Side-chain replacements in a minibinder against holo-[acyl-carrier-protein] synthase

The target was bacterial holo-[acyl-carrier-protein] synthase, the enzyme that attaches the phosphopantetheine arm to acyl carrier protein. The site was a largely helical surface, where aromatic side chains lay among arginines, lysines and a few acids.

Target sequence: MILGLGIDLVHIPRVEKAVNRWGEKFLSRVFTSEECSYCLKHKQPAQGLALRFAAKEACSKALGTGMRLGVTWRQMAIAHEPSGKPVLHLSGSALKKATDLGANNWHVSLSHEGEYATAVVIMSGQLVSERKGRSDTILN

Starting minibinder, 66 residues: QTARERRREDFLELFEFFAEYEGFEDAVRIALEILFADDGDEDADGDFNLSEEEYEEYYQLALELV

Predicted structure:
């Protein structure tokens, strides 16, 4: 069951400008140390950073909170499986909000073209009656 | 260019960046948190080393941009 959906589109040069102008003040507010280390190793670090910013914004939309109620960018981290597949990790208030929605799984997809980065986030879970595991009452 | 002028320009650039994604009030707050927060993870309880008058000045500056 889809419990939340968010999409966001980010202009990569705008993120690059923010990074160039404010450096660590901007980076440390928005990205985890691991995200920064991963992106800054690449020839175009702004592309990877913009993709992650879009994912965090998409996630905040899927949660229905925005960056409010204790939800922060660093609580929504993008990592990668060895295959290169992006994975969304939630912590703190972001995880709590996802759980409060009834979500037990979340999915992220990233894409970029030209000067734009985009992300989609889906929050998924089971119906309340199935989530409680009432199989002992349902079976009869 | 004075330090005050640079801070006002930096605020407007950060505000414009976050205003694309957040509401007006949140974009003002986030921009000021980035510019004036002491050590990143310290919660200053709405005191970003700014007086109420300084906060209002930035707020009015953002209003003129929109």
């Amino acid at each position: 069951m889809i419990l939340g959906l968010g999409i966001d589109l980010v202009h990569i040069p705008r993120v690059e400008k923010a990074v160039n102008r404010w450096g660590e003040k901007f980076l440390s507010r928005v990205f985890t140390s691991e995200e920064c280390s991963y992106c800054l190793k690449h020839k175009q670090p702004a592309q990877g950073l913009a993709l992650r910013f879009a994912a965090k914004e998409a996630c905040s939309k899927a949660l229905g909170t925005g960056m409010r109620l204790g939800v922060t960018w660093r609580q929504m981290a993008i990592a990668h499986e060895p295959s290169g597949k992006p994975v969304l990790h939630l912590s703190g208030s972001a995880l709590k909000k996802a759980t409060d929605l009834g979500a037990n799984n979340w999915h992220v997809s990233l894409s970029h073209e030209g000067e734009y980065a985009t992300a989609v986030v889906i929050m998924s879970g089971q119906l309340v009656s199935e989530r409680k595991g009432r199989s002992d009452t349902i079976l009869n | 260019q004075t330090a005050r002028e640079r801070r006002r320009e930096d605020f407007l650039e950060l505000f414009e960046f976050f205003a694309e994604y957040e509401g007006f009030e949140d974009a003002v707050r986030i921009a000021l948190e980035i510019l004036f927060a002491d050590d990143g993870d310290e919660d200053a309880d709405g005191d970003f080393n700014l007086s109420e008058e300084e906060y209002e000045e930035y707020y009015q500056l953002a209003l003129e941009l929109v």

The binder met this surface with its first two helices and the loop between them. All structures and outcomes here were computed from predicted interfaces, not measured. Each mutant was made from the best design so far, called the reference.

1. F17Y and I34L altered both helices. Binder Phe17, in helix 1, had packed against target Arg14, Val15, Phe26 and Phe53, and Ile34, in helix 2, against target Lys25, Phe26 and Arg29. Under these replacements, predicted affinity moved downward. No reliable pose emerged. Burying a hydroxyl may have been costly, but the leucine's effect could not be separated.

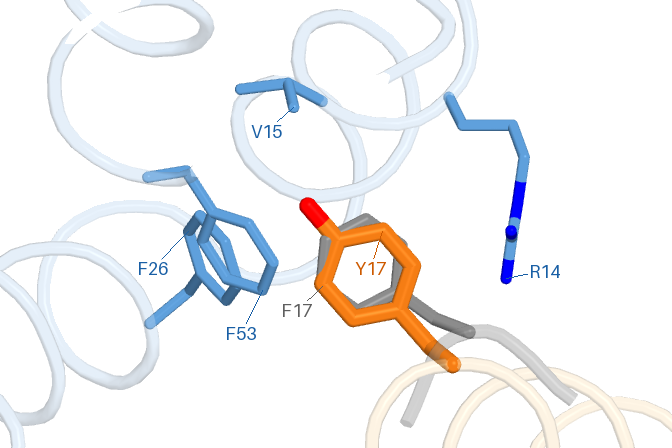
F17Y, with the old side chain gray, the new one orange, and target Arg14, Val15, Phe26 and Phe53 blue. The close-ups each come from a single predicted structure, whose polar contacts are dashed; the text counts only contacts that most of the models share.

2. I34D and L35P changed neighbors in helix 2, where Ile34 had rested on target Lys25, Phe26 and Arg29, and Leu35 had made a backbone hydrogen bond to that lysine. When both were made, predicted binding went down. The binder's placement became uncertain. Plausibly the carboxylate suited the nonpolar contact poorly, or proline distorted the helix.

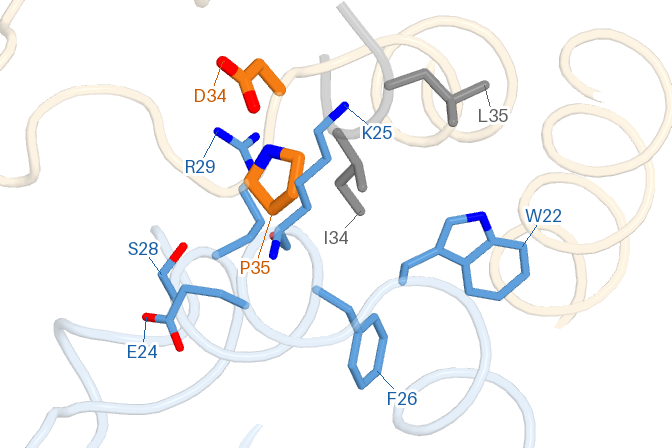
I34D and L35P laid onto the earlier pose, near target Lys25, Phe26 and Arg29.

3. E13D shortened one acid and D26E lengthened another. Binder Glu13 had formed salt bridges with target Lys17 and Arg21 and touched Trp22, while binder Asp26 had paired with target Arg68. The modeled complex suggested essentially unchanged binding, and the reference stayed. Asp13 kept only the Arg21 bridge, and Glu26 simply lay against Arg68, so the lost bridges probably contributed little.

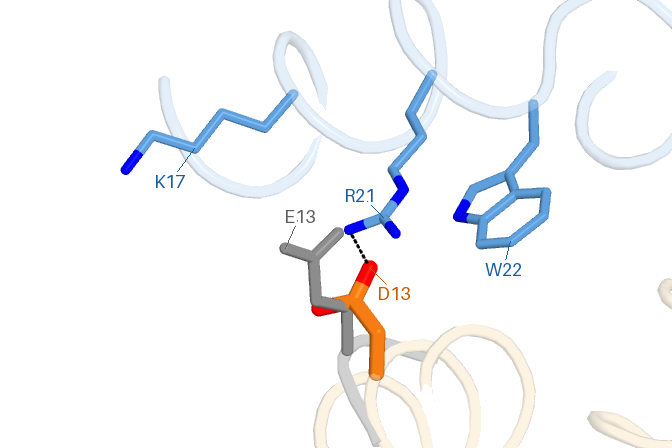
E13D beside target Lys17, Arg21 and Trp22.

4. E13L and F18Y both fell in helix 1, replacing the partner of target Lys17 and Arg21 and a ring that had lain against target Phe26 and Trp73. If they were made, the prediction ran, binding would probably be compromised. There was no dependable pose to inspect. Either losing the charge that Asp13 had preserved or putting a hydroxyl among aromatics could have been responsible.

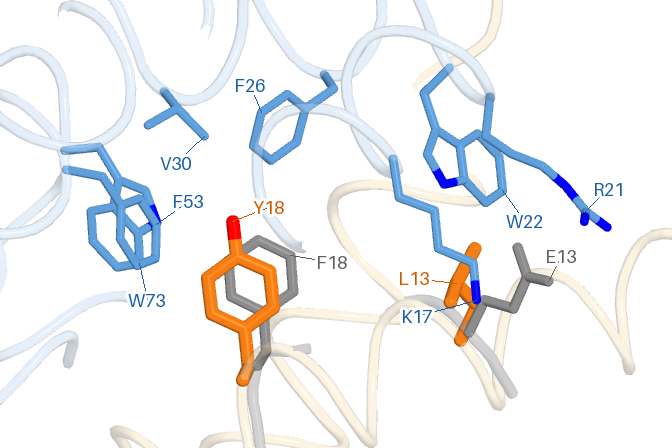
F18Y and E13L with target Lys17, Arg21, Trp22, Phe26 and Trp73.

5. E13I and F17Y replaced the same acid and the ring that had contacted target Val15, Phe26 and Phe53. This mutant was one to drop, predicted to bind far worse. It found no convincing pose. Lost salt bridges and a buried hydroxyl may have compounded each other, and beta-branched isoleucine is also a poorer helix former than glutamate.

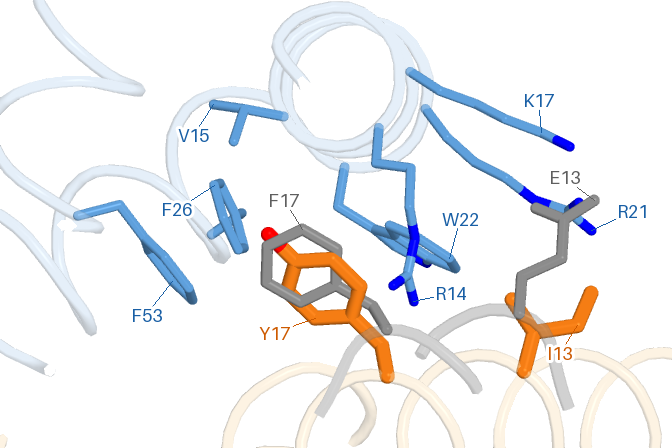
F17Y and E13I with target Val15, Lys17, Arg21, Phe26 and Phe53.

6. E22I and I34V changed the connecting loop and helix 2. Binder Glu22 had touched target Met67 while close to the like charge of target Glu57, and Ile34 had covered target Lys25, Phe26 and Arg29. With both, the modeled complex seemed more tightly bound, and this mutant became the reference. Ile22 settled against target Trp73, while Val34 kept the isoleucine's partners. Binder Phe17, Glu20 and Asp26 gained contacts with target Ala18, Arg14 and Met67, respectively, although the bridge to target Lys17 disappeared. Trading repulsion for hydrophobic packing seemed the likeliest benefit, but neither replacement was tested alone.

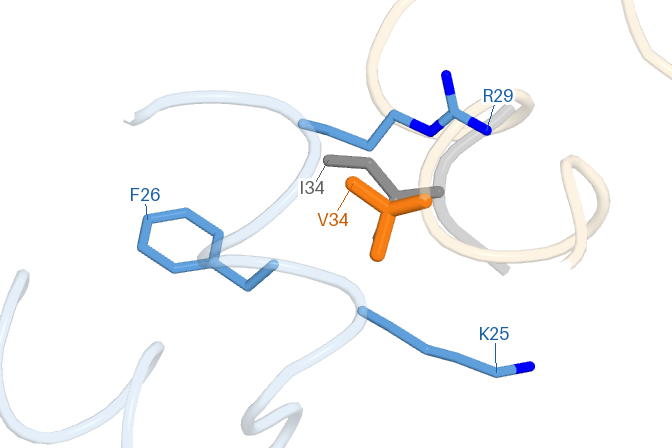
I34V beside target Lys25, Phe26 and Arg29.

7. E13N and L14R replaced two helix 1 residues that had leaned on target Trp22, with Glu13 also bridging to target Arg21. Under this pair, computed affinity fell sharply. The binder could not be placed reliably. Removing an acid and adding a cation near Arg21 presumably soured the electrostatics, and the tryptophan also lost its leucine partner.

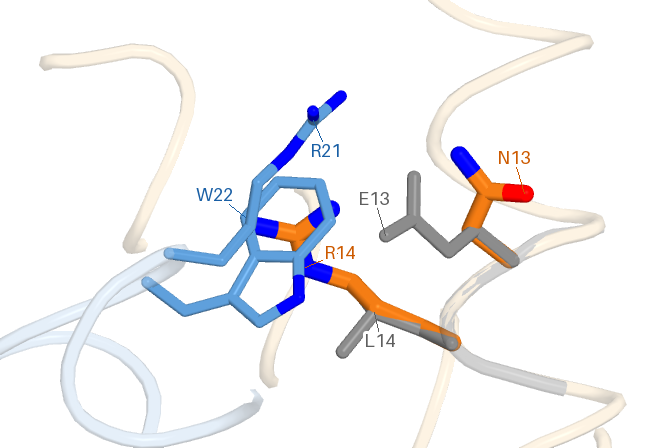
L14R and E13N laid onto the earlier pose, near target Arg21 and Trp22.

8. F17L came with A37T. Binder Phe17 had contacted target Arg14, Val15, Ala18, Phe26 and Phe53, whereas Ala37, in the loop after helix 2, had only grazed target Arg29. Making both sent predicted binding down. Leu17 reached Phe26 alone. Thr37 packed against and hydrogen-bonded to Arg29, and binder Glu20 traded packing for a salt bridge with target Arg14, but these gains apparently could not repay the loss of the broad ring.

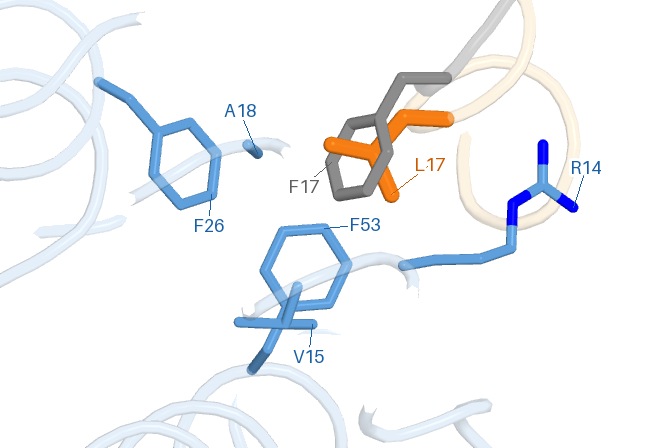
F17L among target Arg14, Val15, Ala18, Phe26 and Phe53.

9. E25Y and V34Y put two tyrosines into helix 2. Binder Glu25 had lacked a steady partner, while Val34 had sat against target Lys25, Phe26 and Arg29. Modeling suggested that the pair greatly loosened binding relative to the reference. Without a trustworthy pose, crowding at position 34 was only a reasonable guess.

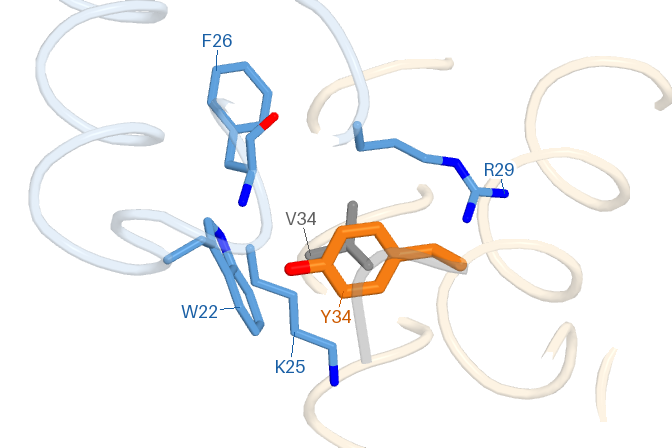
V34Y beside target Trp22, Lys25, Phe26 and Arg29.

10. L14M and Y21E changed helix 1. Binder Leu14 had touched target Trp22, and Tyr21 had packed against target Val10, Arg14, Phe53 and Glu57, hydrogen-bonding to the arginine. Were these made, binding would be expected to suffer. Met14 retained Trp22, and binder Glu20 and Glu21 both bridged to Arg14. However, Glu21 also lay near target Asp8 and Glu57, where repulsion and reduced packing probably outweighed the new bridges.

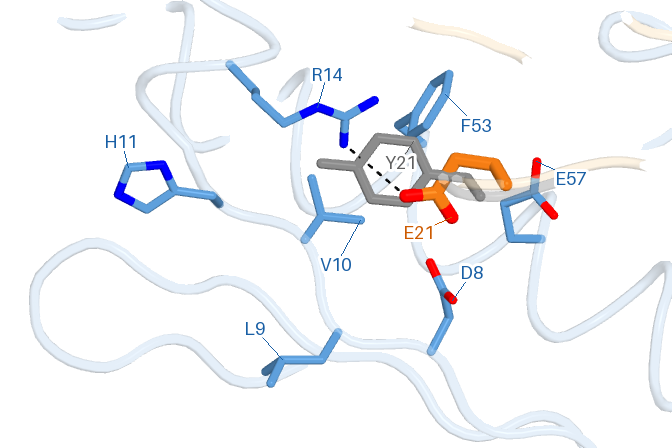
Y21E among target Asp8, Val10, Arg14, Phe53 and Glu57.

11. Y21F removed the hydroxyl from the tyrosine bonded to target Arg14, and I22F enlarged the loop residue on target Trp73. The mutant was dropped, with weaker predicted binding. Phe21 kept only target Phe53, while Phe22 reached target Phe53, Glu57 and Trp73. Binder Phe18, Asp26 and Val34 lost target Val30, Met67 and Phe26, respectively. The missing hydrogen bond or the bulkier loop may have shifted the binder's seating.

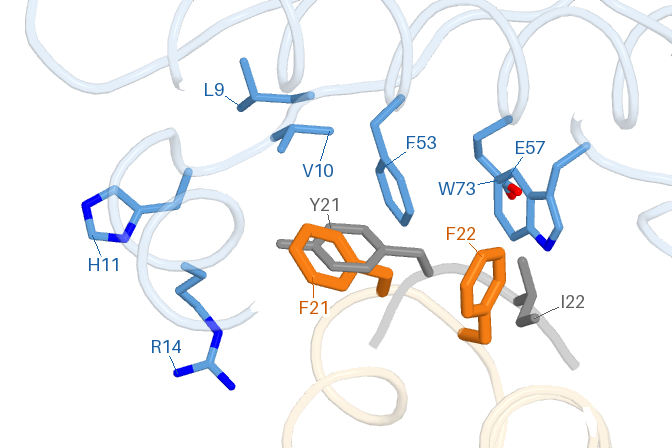
Y21F and I22F with target Val10, Arg14, Phe53, Glu57 and Trp73.

12. E25R reversed a charge that had no steady target contact, and V34W replaced the valine against target Lys25, Phe26 and Arg29. With these, the predicted complex seemed more loosely bound. Arg25 stayed unengaged, while Trp34 added target Trp22 and a backbone hydrogen bond to Lys25. Hydrogen bonds also appeared to target Arg14 and Met67, yet binder Phe18 and Asp26 again lost their packing against target Val30 and Met67. The indole perhaps won local contacts at the expense of the overall fit.

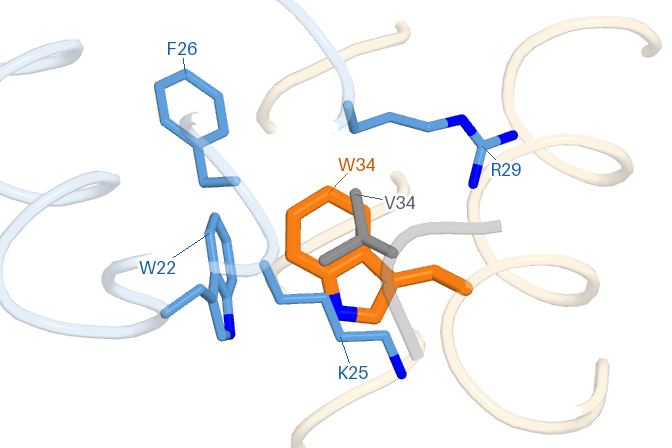
V34W beside target Trp22, Lys25, Phe26 and Arg29.

13. F17L was paired with D26E. Binder Phe17 had spanned the patch around target Val15, Phe26 and Phe53, and Asp26 had rested on target Met67 and Arg68. Under this combination, predicted affinity declined. The pose was unresolved, but since D26E had appeared in a neutral mutant and F17L in a weaker one, suspicion fell on the leucine.

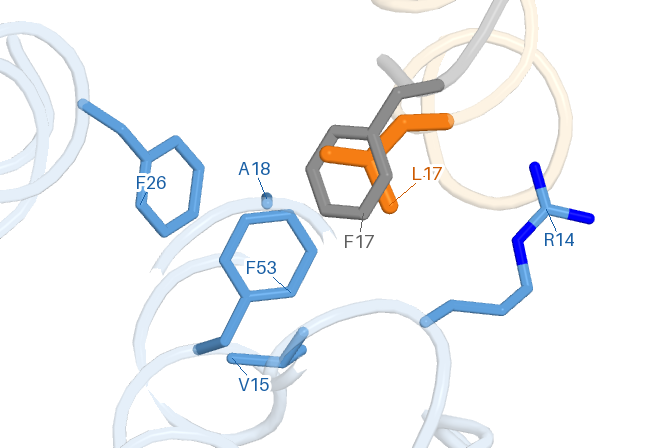
F17L with target Arg14, Val15, Ala18, Phe26 and Phe53.

14. F17Y and E25T added a hydroxyl to the ring on target Phe26 and Phe53 and replaced the unengaged helix 2 acid. When both were made, computed binding went down. As with every Tyr17 mutant, no reliable pose formed, suggesting that this patch accommodated the hydroxyl poorly, although it was never tested alone.

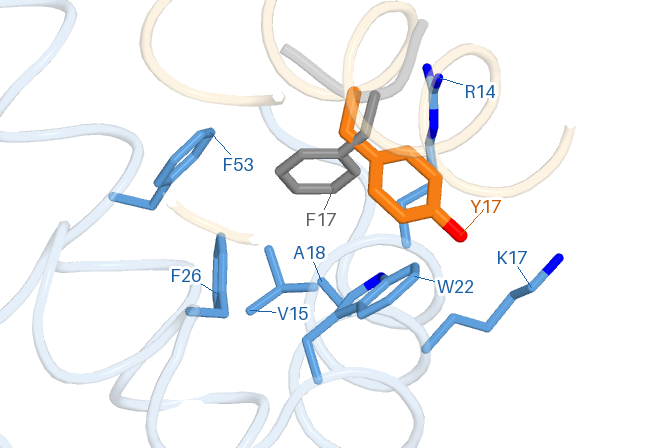
F17Y among target Arg14, Val15, Ala18, Trp22, Phe26 and Phe53.

15. A37V and D39P altered the loop after helix 2, where Ala37 had brushed target Arg29 and Asp39 had made no lasting contact. The modeled complex suggested tighter binding, and both were carried into the reference. Val37 packed against Arg29, Pro39 met target Glu24 and Lys25, and binder Asp41 gained a backbone hydrogen bond to target Arg29. Added nonpolar surface and a stiffer backbone probably recruited the loop into the interface.

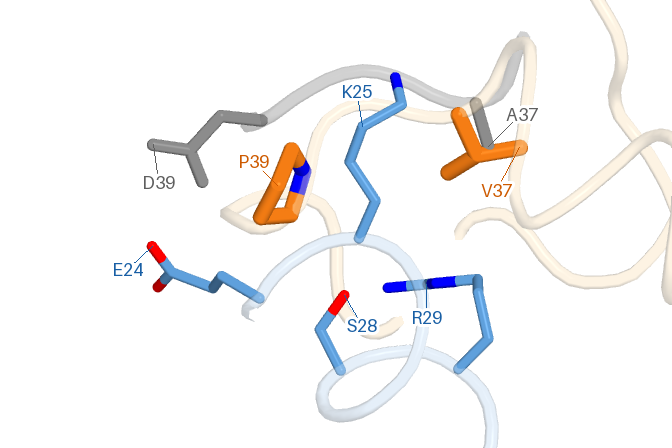
D39P and A37V beside target Glu24, Lys25, Ser28 and Arg29.

16. F17S and I22L replaced the ring on target Arg14, Val15, Ala18, Phe26 and Phe53 and the isoleucine on target Trp73. If both were made, binding would be expected to weaken severely. No credible pose remained. Serine's inability to fill the ring's space seemed a likelier cause than the conservative loop replacement.

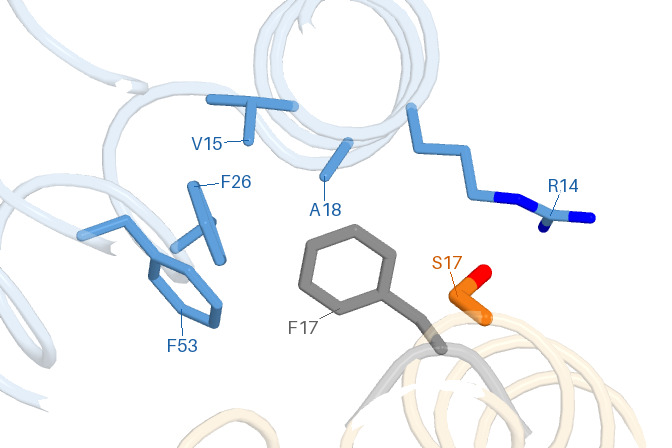
F17S among target Arg14, Val15, Ala18, Phe26 and Phe53.

17. A44P and G46P lay farther along the loop after helix 2. Binder Ala44 had skimmed target Arg29, and Gly46 had no steady partner. This mutant was a keeper, predicted to bind better, and became the reference. Pro44 only brushed target Thr72 and Gln75, Pro46 just reached Arg29, and binder Pro39 lost target Lys25. These contacts did not explain the gain, though the prolines may have preorganized the loop.

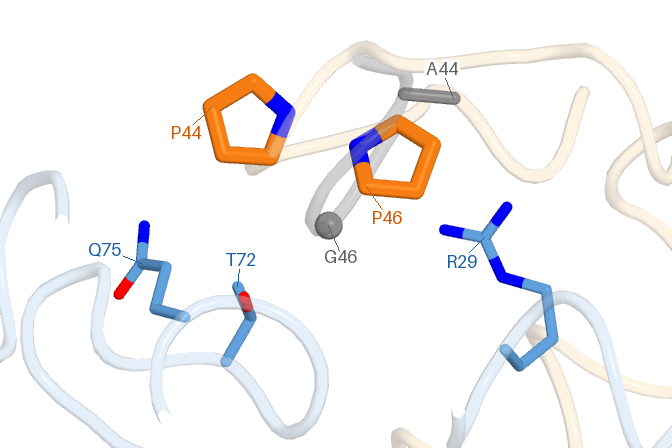
A44P and G46P near target Arg29, Thr72 and Gln75, with the old binder laid onto the new pose.

The best design carried E22I, I34V, A37V, D39P, A44P and G46P. It had a confidently modeled interface and was predicted to bind far better than the start.

Final sequence: QTARERRREDFLELFEFFAEYIGFEDAVRIALEVLFVDPGDEDPDPDFNLSEEEYEEYYQLALELV

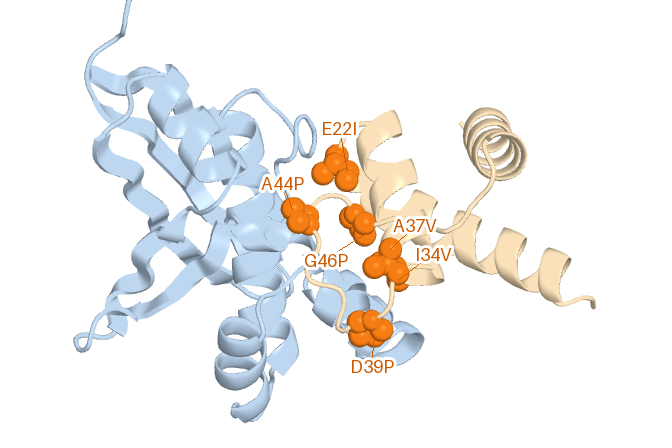
The final complex, with the target pale blue, the binder pale orange, and side chains differing from the start as orange spheres.

Overall, the predictions favored an aromatic center, with binder Phe17 and Phe18 against target Phe26 and Phe53, and binder Tyr21 combining packing with a hydrogen bond to target Arg14. Around it they favored moderate aliphatic side chains: Leu14 on target Trp22, Ile22 and Ile30 on target Trp73, and Val34 on target Lys25, Phe26 and Arg29. Binder acids complemented the basic rim, with Asp10 and Glu13 at target Arg21 and Glu33 at target Arg29, although Asp10, Ile30 and Glu33 were never varied. Beyond helix 2, they favored Val37 and a proline-rich loop.

Because replacements came in pairs, the things to avoid remained inferences. The predictions disfavored binders with a smaller or hydroxylated residue at 17, tyrosine at 18, no acid at 13, or a charge or large ring at 34. They also argued against acids at binder positions 21 and 22, near target Glu57, and against bulk that added local contacts while disturbing packing elsewhere.